# An antibody Fv against an ArsR family transcriptional regulator

Target, an ArsR family transcriptional regulator: MKLKDVEIVVMSDEEYREHLNQLFERVRRGEIHEPEPHKIMARTAEDIGMILTRERLRLLQIIREKRPESISELARILKRKEPNVHTDLTFLEGIGLLELKEGKDHVRKVPVVDYDALHITVPLTA

Starting Fv, with heavy (H:) and light (L:) chain residues numbered sequentially and target residues left unprefixed: VH: EVQLQQSGAELVRPGALVKLSCKASGFTFTFHFMHWVKQRPEQGLELIGWIFPLNGKIIYDPKFQDKASITADTSSNTAYLQLSSLTSEDTAVYYCARTDNNSTIYWGQGTTLTVSS VL: DIKMTQSPSSMSASLGESVTITCKASRDISDFLSWYQQKPWKSPKTLIYYASYLADGVPSRFSGSGSGQDYSLTISSLESDDTATYYCLQDYNSLYTFGSGTKLELK

The two are predicted to dock like this:
């Protein structure tokens, strides 16, 4: 998994705390020298489907590949209505999968995706 | 169905501390921005701040940064607003609201806070 | 901080008339503007989002227009049920701000 990749992990609150403790202990021992990947906790596997709809995945790919300079340009490429594209962008920014930055004109919102891959981890054991 | 059930009215003394609650049901709590909004008749609607419960990101309006504390408990699907050092200026109705990214905003019923000596 | 200047602060109108309420932002907010209706003792209700899009279940006699810094809500064919206070809201950035409100009363 590359340094800039984003990971979505399905785990309970207890499992997440234990995961963090183990990671901090490994870092303390010098076993991990790379910065940790960005991690997003999902409480159930169903949450993955809410996060990564087909339309949202295509949206992330187009932003990464085409680097549109406005929400309007992105909506045009996707052939979607602007409010619906804005809705997805606000959600994805909220969960940490993209950023909305001001453009050069200090008015337009420019979506930014700085990673190449999403990793999904679903533990099969308790 | 989506519901935001806020805690009951509060009557408190100046200088006290109060914690208001907003219990969510009918949706995935962690995936929605939870806003707190203050309303006074002559002041209109004022954003206090919001929290995104999935990652705990919080933003406060600067006017409330030293007054308000917003938290969430994902195990009970409840957002909280704590107000400290209460004065008569804090007498208001307080709303929680879930901002829907698709045109619909769901508001709680409001909690009336009265600060009286 | 983005300030919203809403006018008028109050108005009266007759059934069947059309009224227009305005909001001016302190900067260009790129259509990130919503309109809300609040009746006494009730929570606010969304009317218009993204400057001009009608929220679900809202009658088509409500319409939004404008761009840049200047936005309007028009209510045509006024009905008695339209007695309420109306607010604009900008959500251009993470610190949302509301207009001061317009109280509409029907004669």
């Amino acid at each position: 998994m590359k340094l800039k990749d984003v990971e979505i992990v399905v785990m309970s609150d207890e499992e997440y705390r234990e995961h963090l403790n183990q990671l901090f202990e490994r870092v303390r021992r010098g076993e991990i020298h790379e910065p940790e990947p960005h991690k997003i906790m999902a409480r159930t596997a169903e949450d993955i489907g809410m996060i990564l709809t087909r339309e949202r995945l295509r949206l992330l790919q187009i932003i990464r590949e085409k680097r549109p300079e406005s929400i309007s340009e992105l909506a045009r490429i996707l052939k979607r209505k602007e409010p619906n594209v804005h809705t997805d962008l606000t959600f994805l920014e909220g969960i940490g999968l993209l950023e909305l930055k001001e453009g050069k004109d200090h008015v337009r919102k420019v979506p930014v995706v700085d990673y190449d891959a999403l990793h999904i981890t679903v533990p099969l054991t308790a | 169905e989506v519901q935001l059930q806020q805690s009951g009215a509060e009557l408190v003394r100046p200088g006290a501390l109060v914690k208001l609650s907003c219990k969510a049901s009918g949706f995935t709590f962690t995936f929605h921005f939870m806003h707190w909004v203050k309303q006074r008749p002559e002041q209109g609607l004022e954003l206090i701040g919001w929290i995104f419960p999935l990652n705990g990101k919080i933003i406060y309006d600067p006017k409330f940064q030293d007054k308000a504390s917003i938290t969430a408990d994902t195990s009970s699907n409840t957002a909280y607003l704590q107000l400290s050092s209460l004065t008569s200026e804090d007498t208001a109705v307080y709303y929680c609201a879930r901002t829907d990214n698709n045109s619909t905003i769901y508001w709680g019923q409001g909690t009336t806070l009265t600060v009286s000596s | 901080d983005i300030k919203m200047t809403q006018s008028p602060s109050s108005m009266s109108a007759s059934l069947g008339e059309s009224v227009t309420i305005t909001c001016k932002a302190s900067r260009d907010i790129s259509d990130f503007l919503s309109w809300y209706q609040q009746k006494p003792w009730k929570s606010p209700k969304t009317l218009i989002y993204y400057a001009s899009y009608l929220a679900d279940g809202v009658p088509s006699r409500f319409s939004g227009s404008g761009s840049g810094q200047d936005y309007s809500l028009t209510i045509s064919s006024l009905e008695s049920d339209d007695t309420a206070t109306y607010y604009c809201l900008q959500d251009y950035n993470s610190l949302y701000t509301f207009g001061s409100g317009t109280k509409l009363e029907l004669k």

All structures here are computed, and each outcome comes from comparing predicted interfaces rather than from a measurement.

## Trial 1: H:F52L/L:Y53E

H:F52 in CDR-H2 rests against target G94 and I95, and L:Y53 in CDR-L2 lies on P83. With leucine and glutamate in their places, predicted affinity is essentially unchanged, and the starting design remains the running best.

H:L52 reaches only G94, while L:E53 still meets P83. Nearby, H:F33 gains contact with F91 and H:L54 with I51, which may offset the loss. Neither ring appears essential.

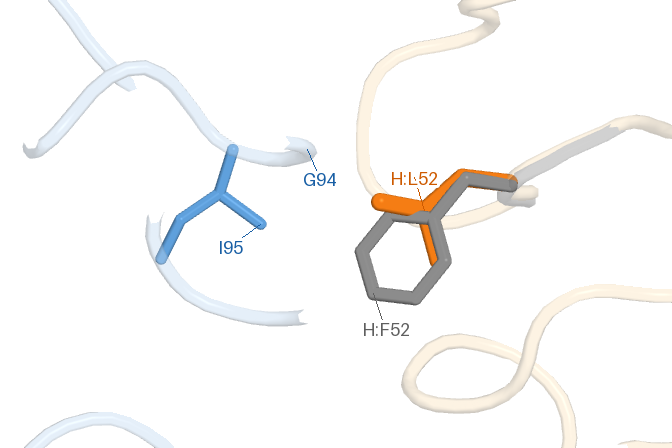
H:F52L beside target G94 and I95, with the old binder laid onto the new pose, the old side chain gray, the new one orange and target residues blue. These views use one predicted model apiece and draw its polar contacts as dashes; some don't hold up in repeat predictions, and the text doesn't count them.

## Trial 2: H:F33L/L:D28N

H:F33 in CDR-H1 covers T90 and G94 on a target helix, and L:D28 in CDR-L1 touches V107 in a loop. Predicted affinity decreases sharply when they become leucine and asparagine, so both edits are dropped.

The variant has no reliable pose. Leucine may cover the helix less well than a flat ring, or the lost negative charge may matter near the target's basic loop. The trial cannot separate these explanations.

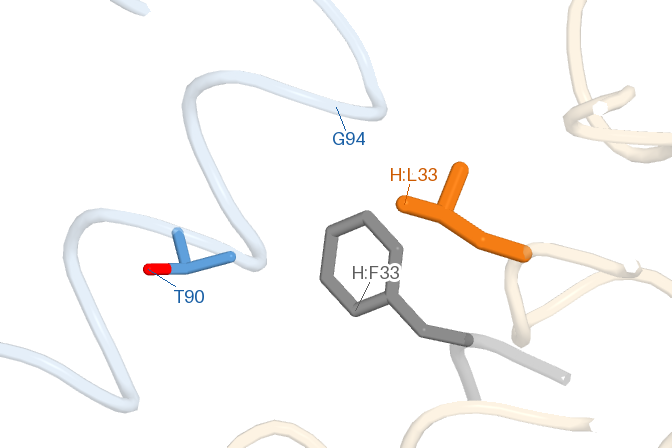
H:F33L with target T90 and G94.

## Trial 3: H:F31G

This edit removes the side chain of H:F31, a CDR-H1 residue nestled among D47, M50, I51 and F91. Predicted affinity decreases, and the phenylalanine stays.

Glycine only grazes M50 and F91. The likely cost is the loss of buried surface on a largely hydrophobic patch, perhaps with added flexibility in the loop.

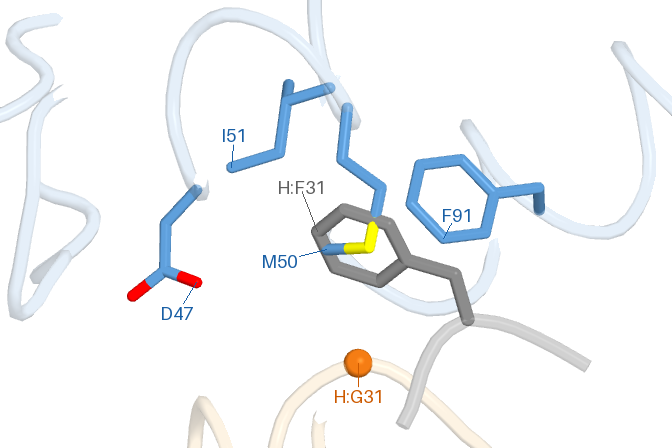
H:F31G with target D47, M50, I51 and F91.

## Trial 4: H:N55E/H:N102I/L:Y49N

H:N55 in CDR-H2 hydrogen-bonds to the backbone of G94. H:N102 in CDR-H3 brushes N84 and T87, and the framework residue L:Y49 sits against P83. Replacing all three brings a large decrease in predicted affinity, and none of the edits is kept.

No dependable pose emerges. Glutamate cannot donate a hydrogen bond as asparagine can, and L:N49 offers proline no ring to lie against, but any of the edits could be responsible.

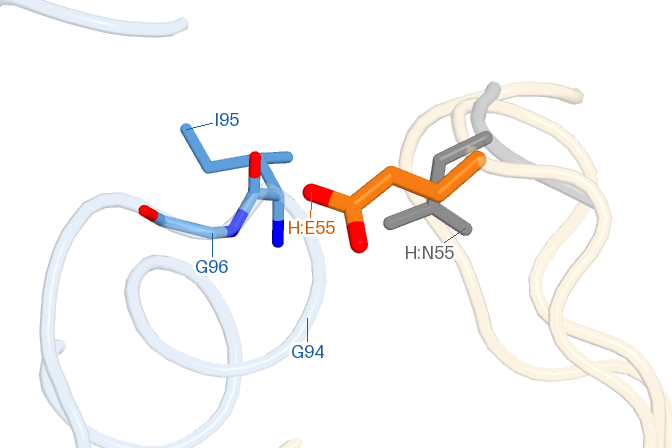
H:N55E near target G94, I95 and G96, with the variant laid onto the earlier design's pose.

## Trial 5: L:Y50H

L:Y50 in CDR-L2 leans on E82 and P83 at the start of a target helix. Histidine in its place decreases predicted affinity steeply and is rejected.

The model no longer places the binder with confidence. Since this edit stands alone, it identifies a sensitive position. A smaller, more polar ring probably cannot match tyrosine's reach or its coverage of the proline.

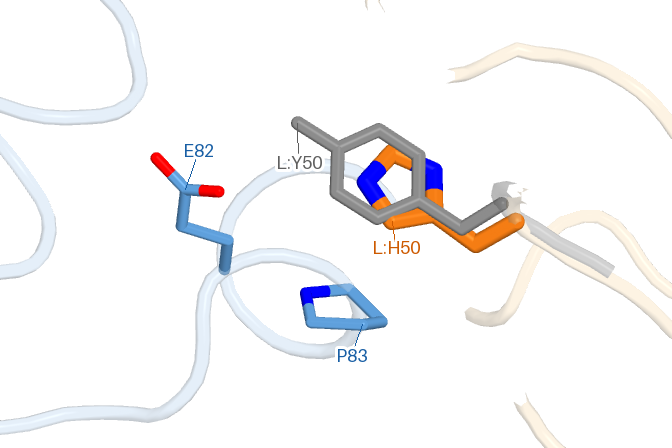
L:Y50H near target E82 and P83, with the variant laid onto the earlier design's pose.

## Trial 6: H:F52I/L:Y50E/L:Y53R

These edits replace the aromatic side chains facing G94 and I95 (H:F52), E82 and P83 (L:Y50), and P83 alone (L:Y53). The result is a large decrease in predicted affinity, and the running best stands.

The pose is too uncertain to read. L:Y50E is a plausible cause, as it removes a ring at a sensitive position and puts a negative charge near E82, though the other edits may contribute.

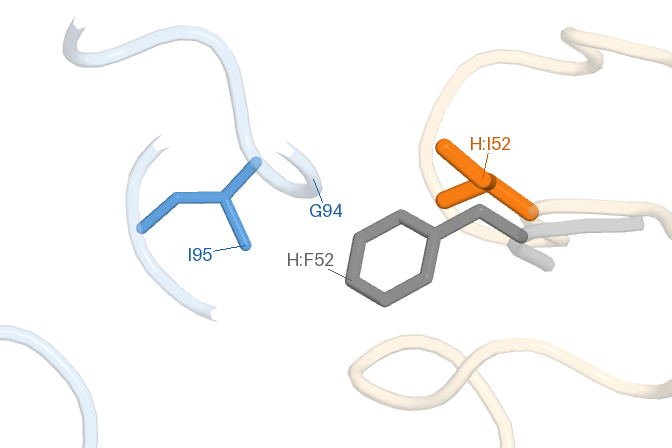
H:F52I near target G94 and I95, with the variant laid onto the earlier design's pose.

## Trial 7: L:S30R

L:S30 in CDR-L1 makes only glancing contact with V107. With arginine here, predicted affinity decreases greatly, and the edit is discarded.

There is no trustworthy pose to inspect. V107 is followed by R108 and K109, so a long, positively charged side chain may be repelled, crowded or both. Even a residue that contributes little contact can have little freedom to change.

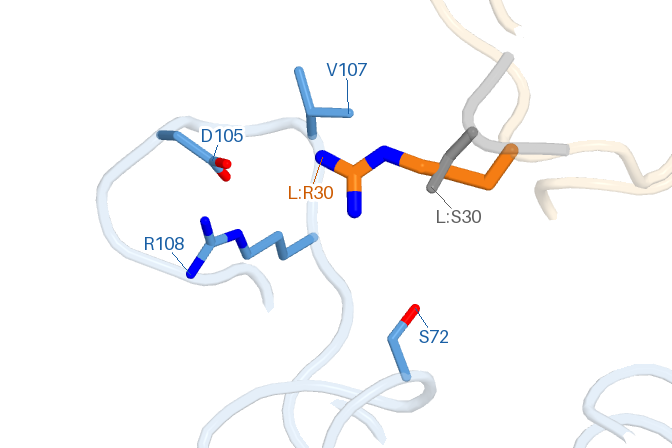
L:S30R with target S72, D105, V107 and R108.

## Trial 8: L:S30Y/L:Y92W

Tyrosine replaces L:S30 at the edge of V107, and tryptophan replaces L:Y92 in CDR-L3. L:Y92 lies along V107 and K109, hydrogen-bonding to the V107 backbone and, through its own backbone, to K109. Predicted affinity shows a large decrease, and neither edit is retained.

The complex does not settle into a credible pose. Both edits add bulk against the same loop, and tryptophan also lacks the tyrosine hydroxyl. Either could disturb the fit.

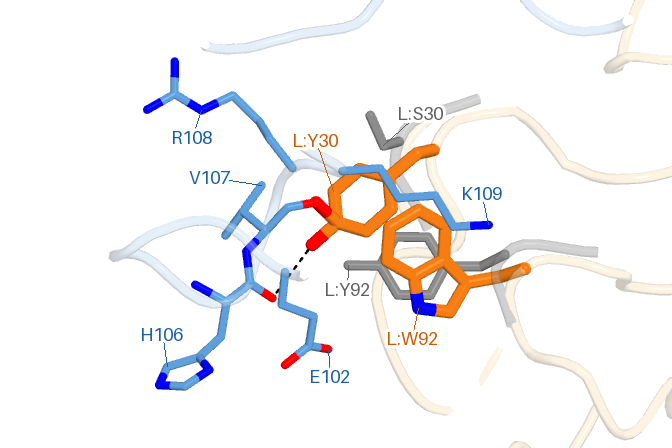
L:Y92W and L:S30Y with target E102, H106, V107, R108 and K109.

## Trial 9: L:Y50F/L:Y92R

L:Y50, against E82 and P83, loses its hydroxyl, while L:Y92, against V107 and K109, becomes arginine. Together the edits decrease predicted affinity by a wide margin and are set aside.

The binder's placement is unresolved. Arginine would bring positive charge close to K109, which could explain the result, so the trial does not establish whether L:Y50 needs its hydroxyl.

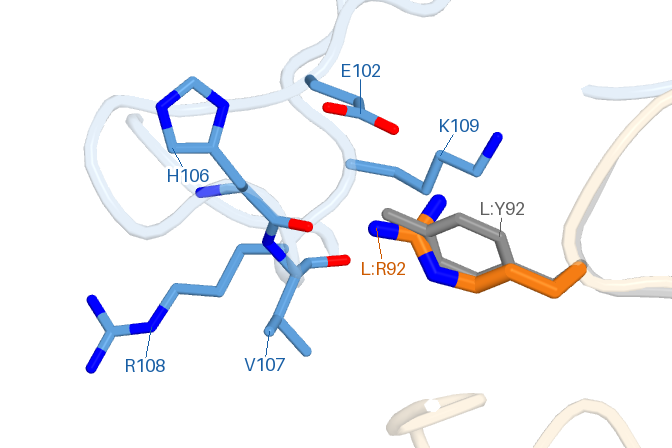
L:Y92R near target E102, H106, V107, R108 and K109, with the variant laid onto the earlier design's pose.

## Trial 10: L:S30T

Threonine adds a methyl group to L:S30, which just reaches V107. Predicted affinity holds about level, and the running best keeps its serine.

L:T30 makes fuller contact with V107. The site evidently has room for a small addition, but that contact alone seems to be worth little.

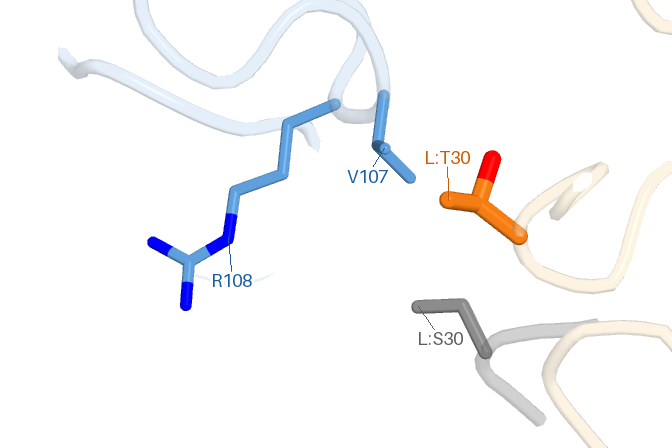
L:S30T with target V107 and R108.

## Trial 11: L:S30D

The same serine, lightly touching V107, now becomes aspartate. Predicted affinity increases, and this variant becomes the running best.

L:D30 rests against V107, as threonine does, so the difference probably lies in its charge. No salt bridge appears, but a short acidic side chain could be attracted to nearby R108 and K109. This reading fits the whole series: neutral threonine changes little, while arginine and the variant containing bulky tyrosine fare poorly.

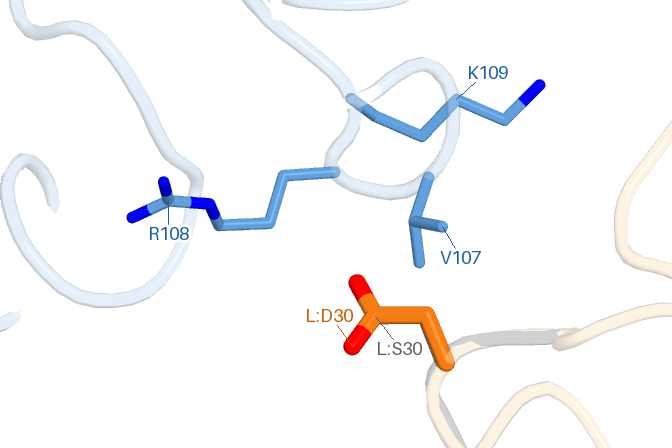
L:S30D with target V107, R108 and K109, with the old binder laid onto the new pose.

## Trial 12: H:L54E/H:N55G

In the running best, H:L54 in CDR-H2 contacts I51 and I95 and forms a backbone hydrogen bond to Y16, while H:N55 bonds to the G94 backbone. Changing them to glutamate and glycine decreases predicted affinity, so the pair is not adopted.

H:E54 instead meets I40 and hydrogen-bonds to the M41 backbone, and H:G55 skims L20, L23 and P35. Elsewhere, L:D30 gains contact with R108 and L:F32 with I71. These gains apparently do not repay the loss of the hydrophobic contacts and original hydrogen bonds.

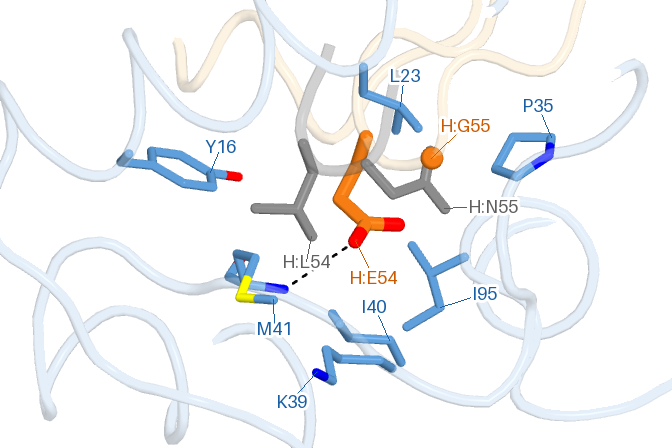
H:L54E and H:N55G with target Y16, L23, P35, K39, I40, M41 and I95.

## Trial 13: H:G56N/H:D100T

H:G56 in CDR-H2 has no persistent contact with the target, and H:D100 in CDR-H3 only brushes T87. Asparagine and threonine leave predicted affinity much as it was and are not carried forward.

H:N56 stays clear of the target, and H:T100 remains at the fringe of T87. The framework residue H:T74 gains some contact with R43. Both edited sites appear peripheral enough to accept these polar replacements.

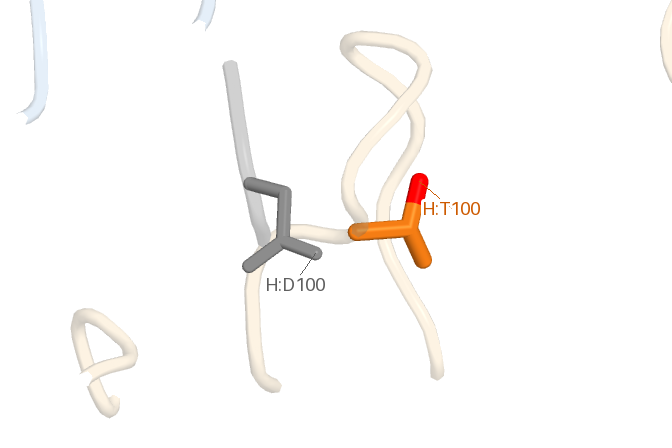
H:D100T, with the old binder laid onto the new pose and no target residue close enough to draw.

## Trial 14: H:P53D/L:Y92N

H:P53 in CDR-H2 makes no lasting target contact, whereas L:Y92 both lies against and hydrogen-bonds to V107 and K109. With aspartate and asparagine in their places, there is a steep decrease in predicted affinity, and both edits are dropped.

No convincing pose is found. Asparagine is probably too short to reproduce the tyrosine's contacts, and losing proline may reshape CDR-H2. Every variant lacking L:Y92 has fared badly, though each carries another edit.

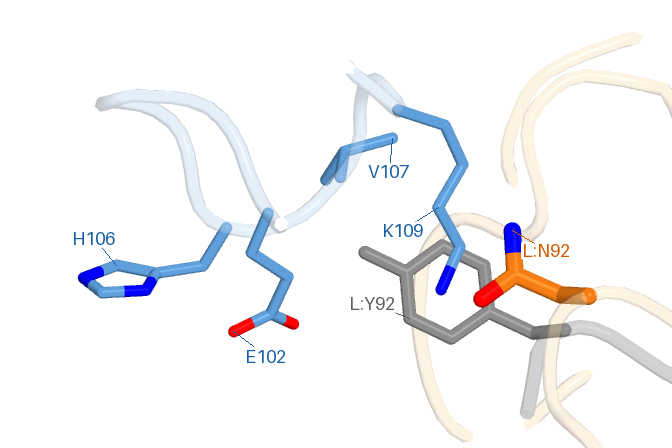
L:Y92N with target E102, H106, V107 and K109.

## Trial 15: H:K57L/H:D100V

Hydrophobic residues replace H:K57 in CDR-H2, which grazes E93 and G94, and H:D100, which grazes T87. Predicted affinity decreases sharply, leaving the running best in place.

Neither new side chain holds a contact with the target, although L:F32 gains one with I71. The contacts do not explain so large an effect. Lost attraction between H:K57 and E93, or a change in loop shape, may be involved.

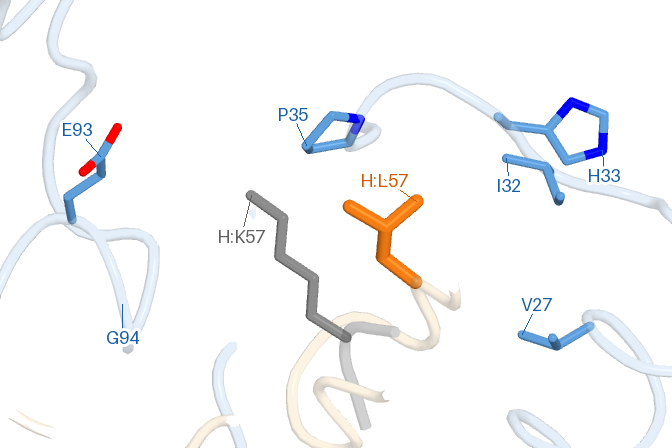
H:K57L with target V27, I32, H33, P35, E93 and G94.

## Trial 16: H:T30R/L:F32E

H:T30 in CDR-H1 makes slight contact with R43, and L:F32 in CDR-L1 lies against H86 and K109. Arginine and glutamate at these sites increase predicted affinity, and both enter the running best.

H:R30 forms a salt bridge with D47, although it also lies against the like-charged R43. L:E32 keeps contact with H86, adds a hydrogen bond to it and forms a salt bridge with K109. L:Y50 also reaches H86, while H:L54 loses I95. Better charge pairing is the likely reason for the gain, but the share of each edit is unknown.

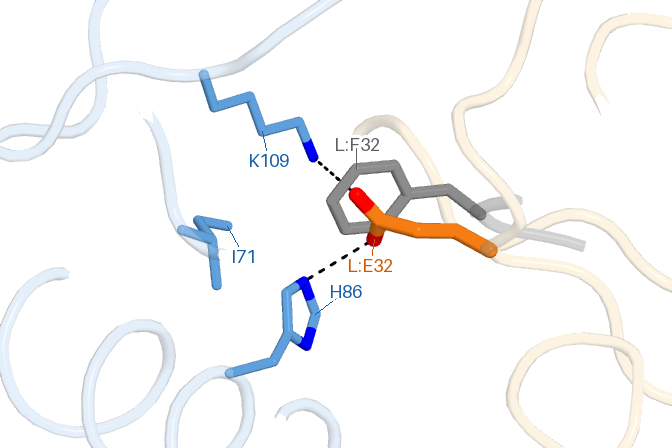
L:F32E with target I71, H86 and K109.

## Trial 17: H:F29L/H:F52L/L:D91F

H:F29 in CDR-H1 has no stable target contact, H:F52 now touches F91, G94 and I95, and L:D91 in CDR-L3 just reaches K109. With two leucines and a phenylalanine substituted, predicted affinity increases, and all three edits are kept.

L:F91 settles against H86, H:L52 retains only G94, and H:L29 stays off the target. H:F33 picks up target F91, while H:F31 loses I51 and F91 and H:T28 loses M50. The new ring against H86 is a plausible source of the gain, since H:F52L was part of a neutral pair in trial 1, but no variant isolates it.

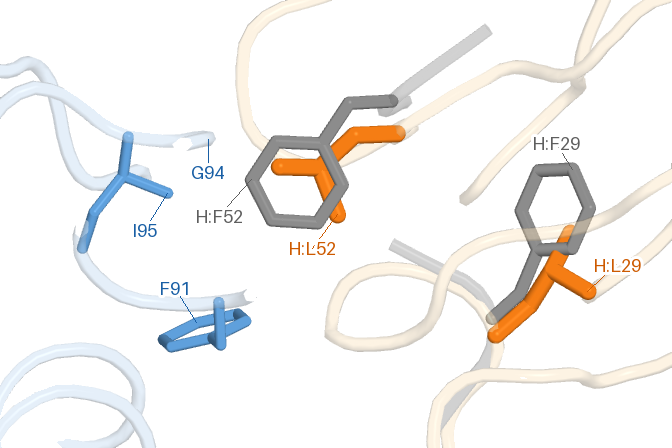
H:F52L and H:F29L with target F91, G94 and I95.

## The resulting design

The best design overall carries H:F29L/H:T30R/H:F52L and L:S30D/L:F32E/L:D91F. Its predicted affinity shows a large increase over the start, and its modelled interface is moderately confident.

Final Fv: VH: EVQLQQSGAELVRPGALVKLSCKASGFTLRFHFMHWVKQRPEQGLELIGWILPLNGKIIYDPKFQDKASITADTSSNTAYLQLSSLTSEDTAVYYCARTDNNSTIYWGQGTTLTVSS VL: DIKMTQSPSSMSASLGESVTITCKASRDIDDELSWYQQKPWKSPKTLIYYASYLADGVPSRFSGSGSGQDYSLTISSLESDDTATYYCLQFYNSLYTFGSGTKLELK

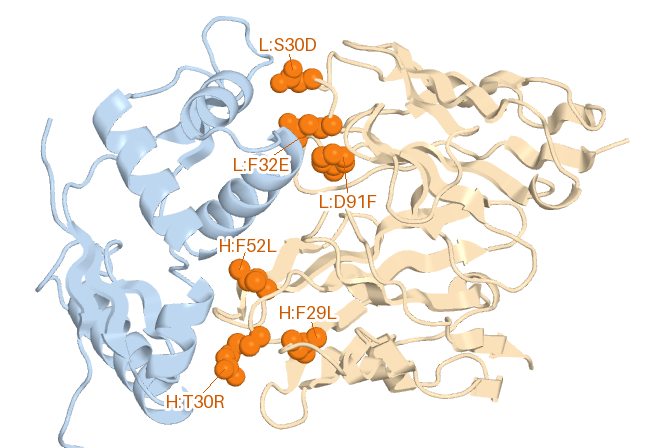
The whole final complex, with the target pale blue, the binder pale orange and side chains that differ from the start shown as orange spheres.

## What this target wants from a binder

On the heavy chain, the predictions favor hydrophobic cover for the target's helices: H:F31 against D47 and M50, H:F33 against T90 and F91, and H:L54 against I51. Leucine suffices at H:52, beside the hydrogen bond from H:N55 to G94. Of these, only H:F31 is tested alone.

On the light chain, they favor tyrosine at L:50 against E82, P83 and H86 and, less directly, at L:92 against V107 and K109. The best design also places an aromatic ring, L:F91, against H86.

Around these contacts, the predictions favor complementary charge. A short acidic residue at L:30, near R108 and K109, is the only gain traced to a single edit. L:E32 pairing with K109 and H:R30 pairing with D47 are supported together.

The predictions argue against positive charge or large side chains facing V107 to K109, against stripping the ring from H:31 and against replacing L:Y50. They also caution against adding hydrophobic residues at the margins, as at H:57 and H:100, where the new side chains find nothing to contact.